# Antibody Variants Against a Megamonas DUF1659 Protein

A loop tyrosine, flanked by a glycine and an isoleucine, is the most distinctive residue of the site examined on the DUF1659 domain-containing protein from Megamonas. The site also takes in strand residues and part of a helix. The binder was an antibody Fv.

Target sequence: MAVKKNAECEIIIKVETGTTSTGKASYSSRSFGYINPSLAEDDILDIGQKIAGLQKYNLGSVNRQDTAEIAAE

Starting design: VH: EVQLVQSGAEVKKPGSSVKVSCKASGGNLKMDGISWVRQAPGQGLEWMGAIFSLFKNTNYAQKFQGRVTITADESTSTAYMELSSLRSEDTAVYYCARIAILGQFIDYWGQGTLVTVSS VL: NFMLTQPHSVSESPGKTVTISCTRSSGSIDSRELQWYQQRPGSAPTTVIYEGSERPSGVPDRFSGSIDSSSNSASLTISGLKTEDEADYYCQSFDQRGRVEIFGGGTKLTVL

Co-folded model of the target and the binder:
């Protein structure tokens, strides 16, 4: 049976740092890589919102990116 | 301003364990990482591991995997490093240090805890 | 993981300028993850440069840091050298995902 090995999780926070030429919000990303990959989406959102509270830019979105090797058990 | 105050020096016998504490004031262990770094006499700095309570994650240097346990008690703002199966080469000064979460760099160091392992 | 290589020792006279190098063995050096620590004998390390070139409050501006991408190295420069600058200096970085901390071997600065 296949299993995940060496799972890694990043939280990516997009924050509004400017305005595009058409007047829409533009965003910059910050990545945080020490994340426990077993966390549920509610936990990820909570963490992202807490991190956003430490900085001045408006939070646009909280995202997760997961990476893992798929191998036989 | 953050201060990290570590527990006092210890003398241990080979094969025993030591648990060093690191109390943070002026910081937030829920948000900040705590790194553990040791220095044997006359030697350089050697990373042991770190805990990031906000991320629910603890990382260990491969050399210490299986012998070191790093924990944190957020209610007392105290981190702990426990090293088991002590040997004479574990004689060192053990430092805790804060990793600021946004910058991911060490900005404050504890005063160090001398652990002497002798028979 | 990568290695950070520093000269074992450097020396220079009071009032002069010294530069301590820190070369990364693999992967690109990144200022956002590059720190310098000073350790005087018998004392805990203190941070003198973070994020490649930033100084914490209380660190004199005669301490400066820089990155040279072409040699994949960082430098700590101390101008107006004082006898109190005699110490060991360590560079430090993280792996690309921030899971492992890497220290250079340290440089003993002697002020003669």
């Amino acid at each position: 049976m296949a299993v995940k090995k060496n799972a890694e999780c990043e939280i990516i926070i997009k924050v509004e740092t400017g305005t595009t030429s058409t007047g829409k919000a533009s965003y910059s990303s910050r990545s945080f890589g020490y994340i426990n990959p077993s966390l549920a989406e509610d936990d990820i959102l909570d963490i992202g919102q807490k991190i956003a509270g430490l900085q001045k830019y408006n939070l646009g979105s909280v995202n997760r990116q997961d990476t893992a090797e798929i191998a036989a058990e | 301003e953050v201060q990290l105050v570590q527990s006092g020096a210890e003398v241990k016998k080979p094969g025993s364990s030591v648990k060093v504490s690191c109390k943070a004031s002026g910081g937030n262990l829920k948000m900040d990482g705590i790194s553990w770094v040791r220095q044997a006499p006359g030697q350089g700095l050697e990373w042991m591991g770190a805990i990031f309570s906000l991320f629910k994650n603890t990382n260990y240097a491969q050399k210490f995997q299986g012998r070191v346990t790093i924990t944190a008690d957020e209610s007392t703002s105290t981190a702990y490093m426990e090293l088991s199966s002590l040997r004479s080469e574990d004689t060192a000064v053990y430092y805790c240090a804060r990793i600021a979460i946004l910058g991911q760099f060490i900005d404050y160091w504890g005063q160090g805890t001398l652990v002497t392992v002798s028979s | 993981n990568f290695m950070l290589t520093q000269p074992h020792s450097v020396s220079e006279s009071p009032g002069k300028t010294v530069t301590i190098s820190c070369t990364r063995s693999s992967g690109s050096i990144d200022s956002r993850e590059l720190q310098w620590y000073q350790q005087r004998p018998g004392s805990a390390p203190t941070t003198v440069i973070y994020e490649g070139s930033e100084r914490p409050s209380g660190v004199p501006d005669r301490f400066s840091g820089s990155i040279d991408s072409s040699s994949n190295s960082a430098s700590l420069t101390i101008s107006g050298l004082k006898t109190e600058d005699e110490a060991d200096y360590y560079c430090q970085s993280f792996d690309q995902r921030g899971r492992v901390e890497i220290f250079g071997g340290g440089t003993k600065l002697t002020v003669l």

Binder residues are labelled HC (heavy chain) or LC (light chain) and numbered sequentially along each chain. Unlabelled residues, such as that tyrosine, Y34, belong to the target. All structures and changes in binding came from a computational assessment of predicted interfaces, and none was measured. Each mutant was compared with the parent, meaning the best design up to that point.

## 1. HC N57S + LC F94D

HC N57 lay in CDR-H2 and LC F94 in CDR-L3; their contacts were unknown because the starting design could not be placed reliably on the target. The mutant was predicted to bind better and became the parent. HC S57 hydrogen-bonded to the Y34 backbone and rested against N36, while LC D94 made no consistent contact. A small serine may have suited the loop, but the two replacements were not tested separately.

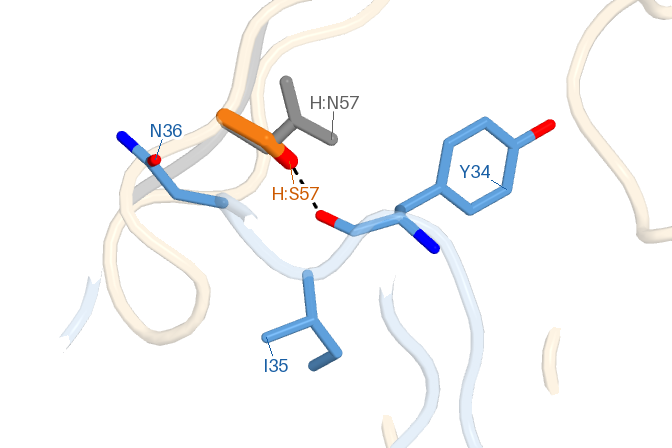
HC N57S beside Y34, I35 and N36, with the old side chain in gray, the new one in orange and target residues in blue. In every panel, a dashed line is a polar contact in that particular model; the description keeps to bonds found in a majority of the models.

## 2. HC M31Q + LC G98Y

HC M31, in CDR-H1, lay against helix residues K50 and L54, and the backbone of LC G98 hydrogen-bonded to Y34. Predicted affinity was essentially unchanged, so the parent was kept. HC Q31 touched only L54, and LC Y98 grazed N6. Y34 lost its contact with HC N59 but gained packing and a hydrogen bond from LC D94, so gains and losses may have cancelled.

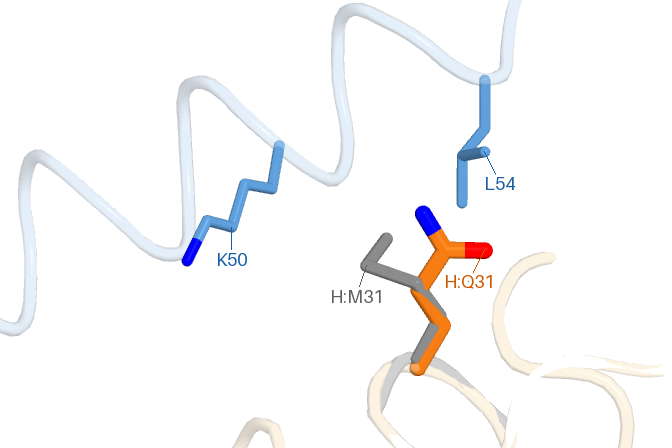
HC M31Q with target residues K50 and L54.

## 3. HC F52L + LC R99E

In the parent, HC F52 leaned on Y34, while LC R99 touched E8 and bonded to Y34 through its backbone. The mutant scored far below the parent. No dependable structure emerged, but a glutamate near E8 could have been repelled, and leucine may have been a poor substitute for an aromatic ring beside Y34.

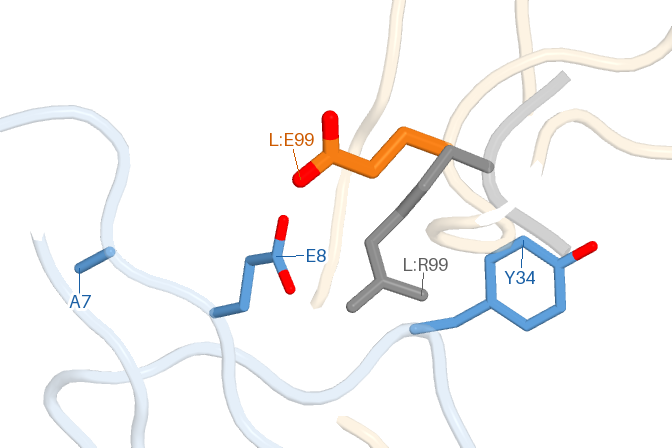
LC R99E with target residues A7, E8 and Y34.

## 4. HC F55L + LC R99D

HC F55 sat among F32, G33, Y34, I35, I47 and I51 and shared a backbone hydrogen bond with N36; LC R99 contacted E8 and Y34. The pair was computed to be strongly unfavorable, and the binding geometry became uncertain. Leucine may have underfilled the hydrophobic space between loop and helix, although another acid near E8 could equally have been responsible.

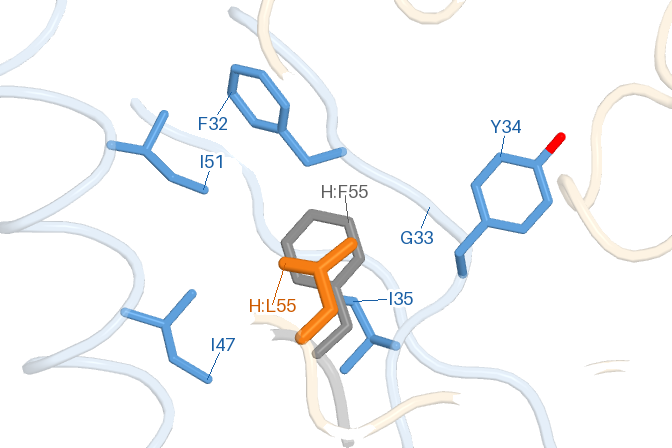
HC F55L amid target residues F32 to I35, I47 and I51.

## 5. HC M31D + HC S57L

These replacements altered the methionine against K50 and L54 and the serine bonded to the Y34 backbone. Predicted affinity was much lower, and the complex could not be modelled with confidence. Leucine has no hydroxyl to offer the backbone, and aspartate is a poor partner for nonpolar L54, so either may have contributed.

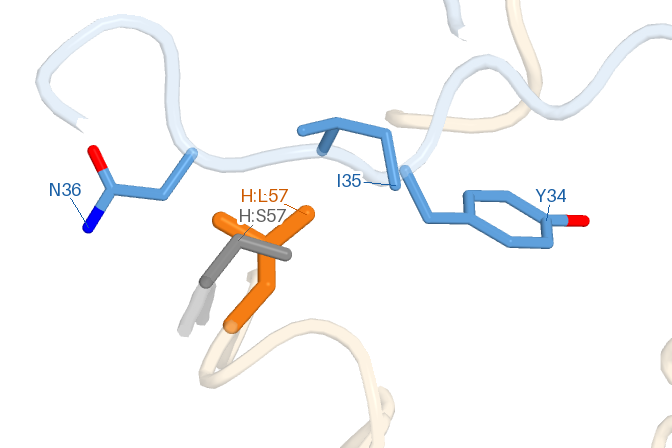
HC S57L next to target residues Y34, I35 and N36.

## 6. HC Q104L + LC G98R

HC Q104, in CDR-H3, rested on F32, and LC G98 offered only its backbone bond to Y34. This mutant scored far above the parent, and both replacements were carried forward.

HC L104 kept the F32 contact with a wholly nonpolar side chain, and LC R98 formed a salt bridge with E8. Elsewhere, HC L54 reached K50, HC I101 reached target L54, and LC D94 hydrogen-bonded to Y34, while the HC N59 contact with Y34 and a backbone bond from HC L102 to R30 disappeared. Both new residues matched their partners chemically, which plausibly explained the gain.

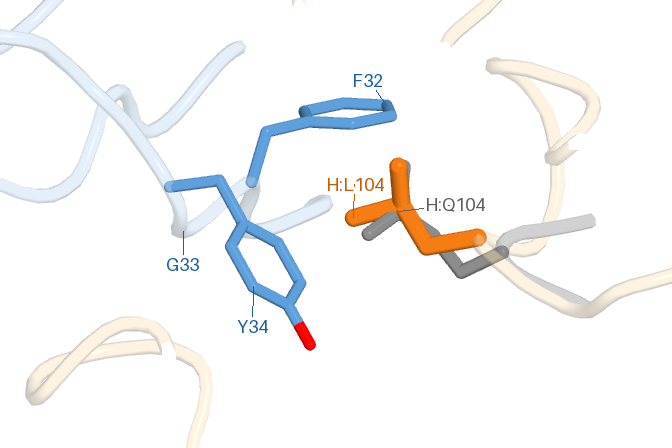
HC Q104L with target residues F32, G33 and Y34.

## 7. HC S57T + LC R98G

HC S57 contacted Y34 and N36, and LC R98 was paired with E8. Replacing them was predicted to destabilize the complex greatly. HC T57 kept the hydrogen bond and also touched I35, but LC G98 had no lasting contact. Although LC R99 took over the salt bridge, HC F52 left Y34, HC L54 left K50 and HC I101 left target L54. Removing the arginine probably mattered, and the branched threonine may also have shifted the heavy chain.

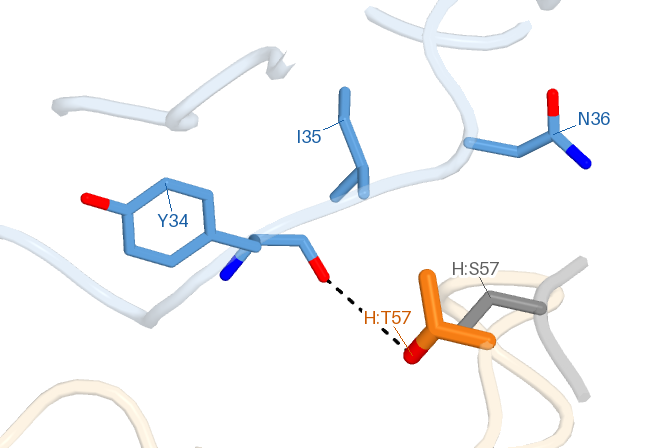
HC S57T beside target residues Y34, I35 and N36.

## 8. HC F55W + LC Q96L

HC F55 lay among Y34, I35, I47 and I51, while LC Q96 ran along G33 and Y34, hydrogen-bonding to the backbone of each. The mutant was predicted to bind far worse and had no well-defined placement. Tryptophan may have been too large for the space, and leucine could not have supplied the glutamine's side-chain hydrogen bond.

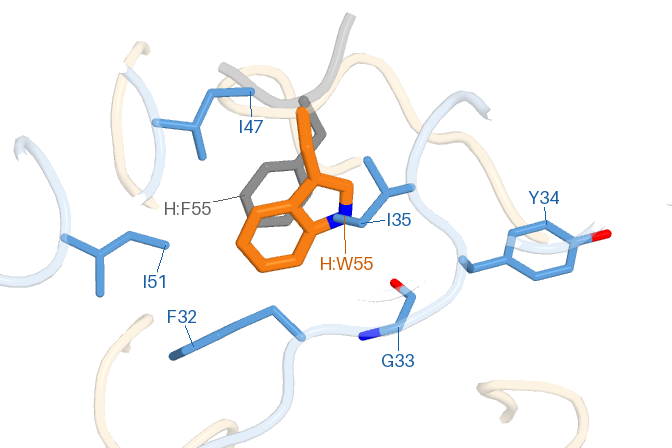
HC F55W amid target residues F32 to I35, I47 and I51.

## 9. HC L54I + HC L102I

HC L54 contacted I47 and K50, and HC L102 spanned F32 and target L54. Exchanging both for isoleucine was computed to be highly unfavorable. HC I54 retained only I47, HC I102 moved to Q55, and HC I101 lost target L54. Because the two amino acids are isomers, the result suggested that side-chain shape mattered at one or both positions.

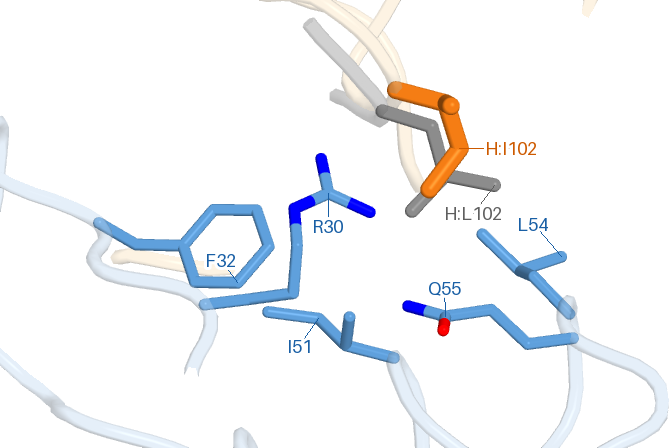
HC L102I with target residues R30, F32, I51, L54 and Q55.

## 10. HC M31I + LC R97K

HC M31 touched K50 and L54, while LC R97 lay against E8 and E10 and formed a salt bridge with the latter. The mutant scored about level with the parent, which was retained. HC I31 only brushed L54, and LC K97 stayed against both glutamates without the bridge. Keeping a positive charge there may have sufficed, and the methionine's contacts appeared to contribute little.

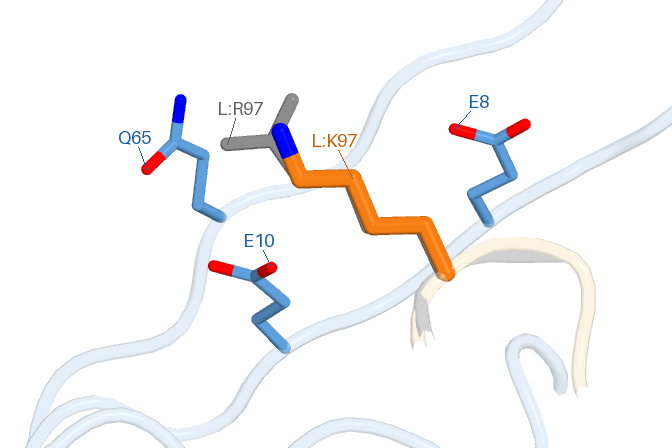
LC R97K with target residues E8, E10 and Q65.

## 11. HC F55L + LC R97H

This mutant changed the phenylalanine between Y34, I35 and the helix, together with the arginine paired with E10. Its predicted affinity was far lower, and no trustworthy interface was obtained. Both mutants carrying HC F55L had thus fared badly, consistent with a need for the ring. However, histidine is mostly neutral and may also have weakened attraction to the glutamates.

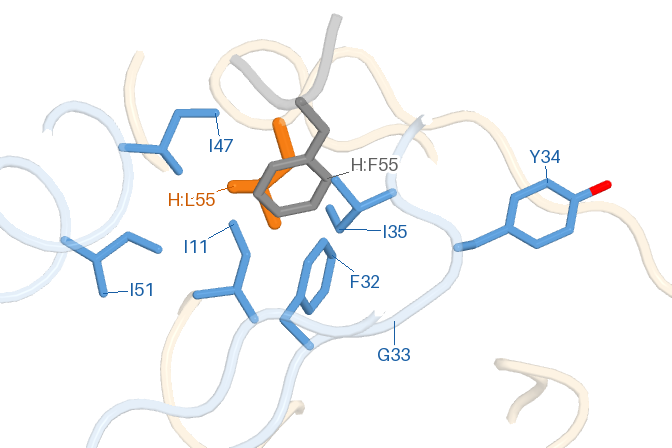
HC F55L with target residues including I11, F32, Y34, I35, I47 and I51.

## 12. HC S57E + LC V100I

HC S57 was bonded to the Y34 backbone, whereas LC V100 only skimmed Y34. The replacements were predicted to destabilize the complex severely, leaving the new contacts unresolved. Glutamate seemed the likelier cause, as it put a long, charged side chain where serine had fitted close to the target backbone.

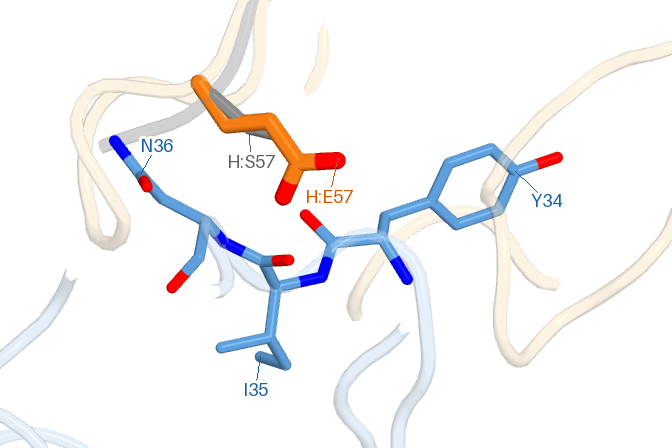
HC S57E, overlaid on the parent's pose, near target residues Y34, I35 and N36.

## 13. HC M31I + HC S57T

The methionine on K50 and L54 was replaced along with the serine on Y34 and N36. The mutant scored below the parent. HC I31 scarcely reached L54, and HC T57 kept its hydrogen bond while pressing on Y34, I35 and N36. HC L54 gained I51, but HC I101 lost target L54. Since HC M31I had been tolerated in mutant 10, threonine's extra methyl group was the more probable burden.

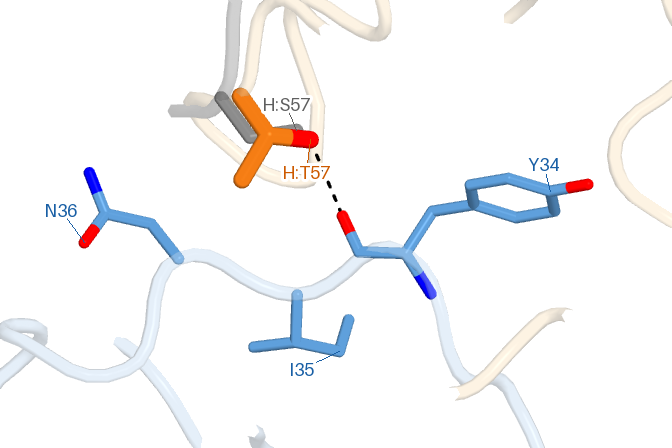
HC S57T against the target loop at Y34, I35 and N36.

## 14. HC F52E + HC L104K

HC F52 and HC L104 lay against the aromatic residues Y34 and F32, respectively. The combination was computed to be very unfavorable, and the antibody could not be positioned reliably. Both replacements put charge into nonpolar contacts, where the cost of shedding water would probably have gone unrepaid.

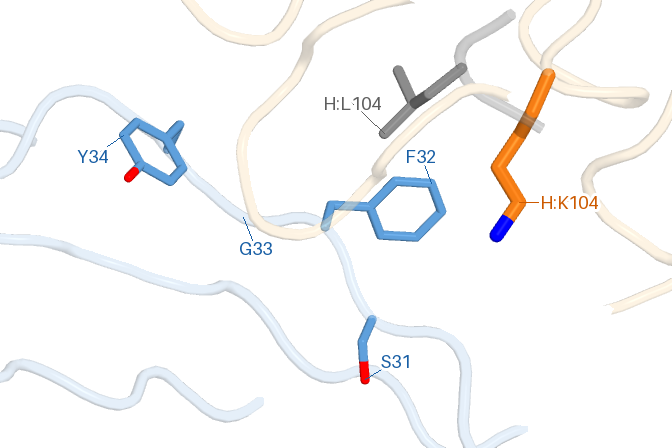
HC L104K with target residues S31, F32, G33 and Y34.

## 15. LC S28K + LC Q96R

LC S28, in CDR-L1, had no persistent target contact, whereas LC Q96 was bonded to the backbones of G33 and Y34. Predicted affinity was higher, and this mutant became the parent. LC K28 likewise found no steady partner. LC R96 kept the packing and the backbone bond with Y34 but lost the bond to G33. The contacts did not explain the gain, though added positive charge may have complemented E8 and E10 at a distance.

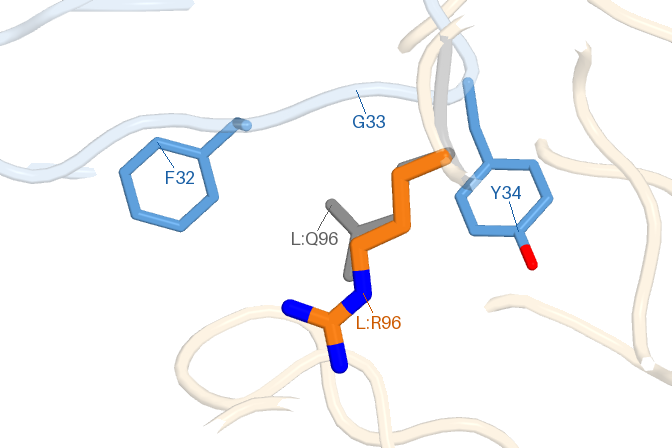
LC Q96R with target residues F32, G33 and Y34.

## 16. HC L104I + LC R96Q

HC L104 rested on F32, and LC R96 lay along G33 and Y34. The mutant was predicted to bind worse. HC I104 touched Y34 instead of F32, and LC Q96 regained its bond to G33. LC R97 gained a salt bridge with E8 and a hydrogen bond to T67, while LC R98 lost its bridge and HC I101 lost target L54. Either the departure from F32 or the reduced charge could have accounted for the decline.

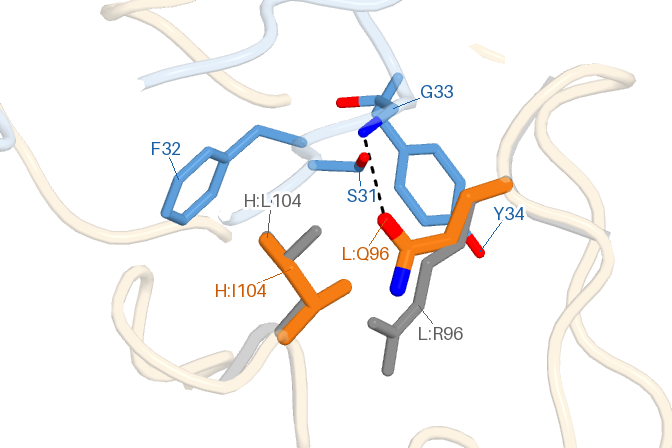
LC R96Q and HC L104I with target residues S31, F32, G33 and Y34.

## 17. HC S57N + LC R96E

Both HC S57 and LC R96 were hydrogen-bonded to the Y34 backbone. With the two replaced, the design scored far below the parent. HC N57 kept its bond and touched Y34, I35 and N36, but LC E96 left the loop and only grazed E10. Packing on K50, L54 and Y34 was lost elsewhere, despite new contacts with I51 and E8. Charge repulsion was a plausible cause, perhaps compounded by the bulkier asparagine.

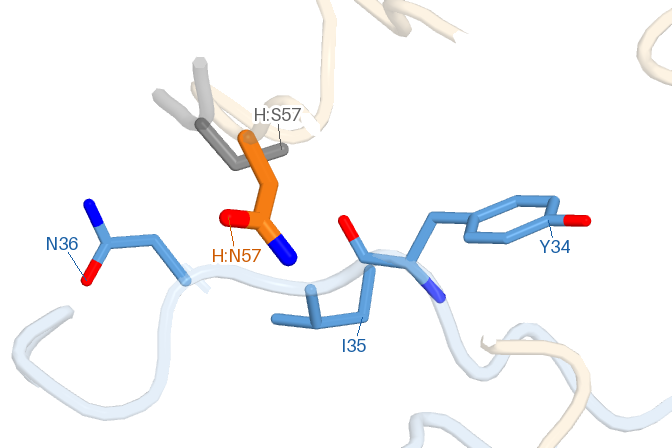
HC S57N beside target residues Y34, I35 and N36.

## 18. HC L104I + LC D94N

HC L104 contacted F32, and LC D94 both touched and hydrogen-bonded to Y34. This pair was predicted to destabilize the complex substantially. HC I104 again moved to Y34, LC N94 kept only the hydrogen bond, and LC R97 lost contact with E8. The repeated shift suggested that isoleucine fitted F32 poorly, and the neutral amide may have been a weaker partner for the tyrosine.

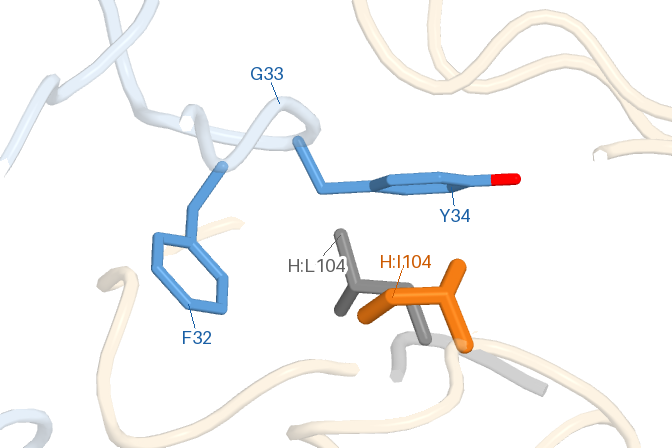
HC L104I with target residues F32, G33 and Y34.

## The best design and what the predictions favored

Mutant 15 was the best design overall and scored far above the start. It carried HC N57S + HC Q104L + LC S28K + LC F94D + LC Q96R + LC G98R.

Final design: VH: EVQLVQSGAEVKKPGSSVKVSCKASGGNLKMDGISWVRQAPGQGLEWMGAIFSLFKSTNYAQKFQGRVTITADESTSTAYMELSSLRSEDTAVYYCARIAILGLFIDYWGQGTLVTVSS VL: NFMLTQPHSVSESPGKTVTISCTRSSGKIDSRELQWYQQRPGSAPTTVIYEGSERPSGVPDRFSGSIDSSSNSASLTISGLKTEDEADYYCQSDDRRRRVEIFGGGTKLTVL

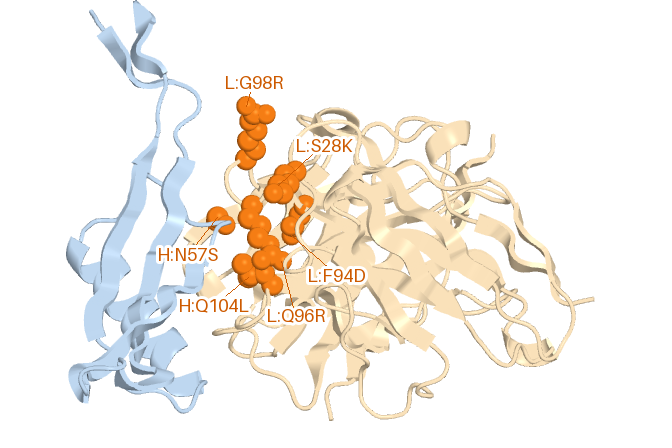
The whole final complex, with the target in pale blue, the binder in pale orange and side chains that differ from the start as orange spheres.

Because replacements came in pairs, preferences at single positions remained inferences. Around Y34, the predictions favored a grip from both chains: aromatic HC F52, a small hydroxyl side chain at HC S57 and a carboxylate at LC D94. Backbone hydrogen bonds from LC R96 to Y34, and from HC F55 and HC K56 to N36, completed that grip.

On F32 and the helix, they favored nonpolar side chains of particular shape, with phenylalanine at HC 55 and leucine at HC 54, HC 102 and HC 104, supported by HC I101. Toward E8 and E10 they favored a positively charged CDR-L3, with arginines from LC 96 to LC 99. Lysine appeared acceptable at LC 97, as did glutamine or isoleucine at HC 31.

The designs predicted to bind worse indicated what to avoid: acids or lost charge in that arginine stretch, residues larger than serine at HC 57, smaller or larger substitutes for HC F55, isoleucine in place of the interface leucines, and charged side chains in the nonpolar contacts.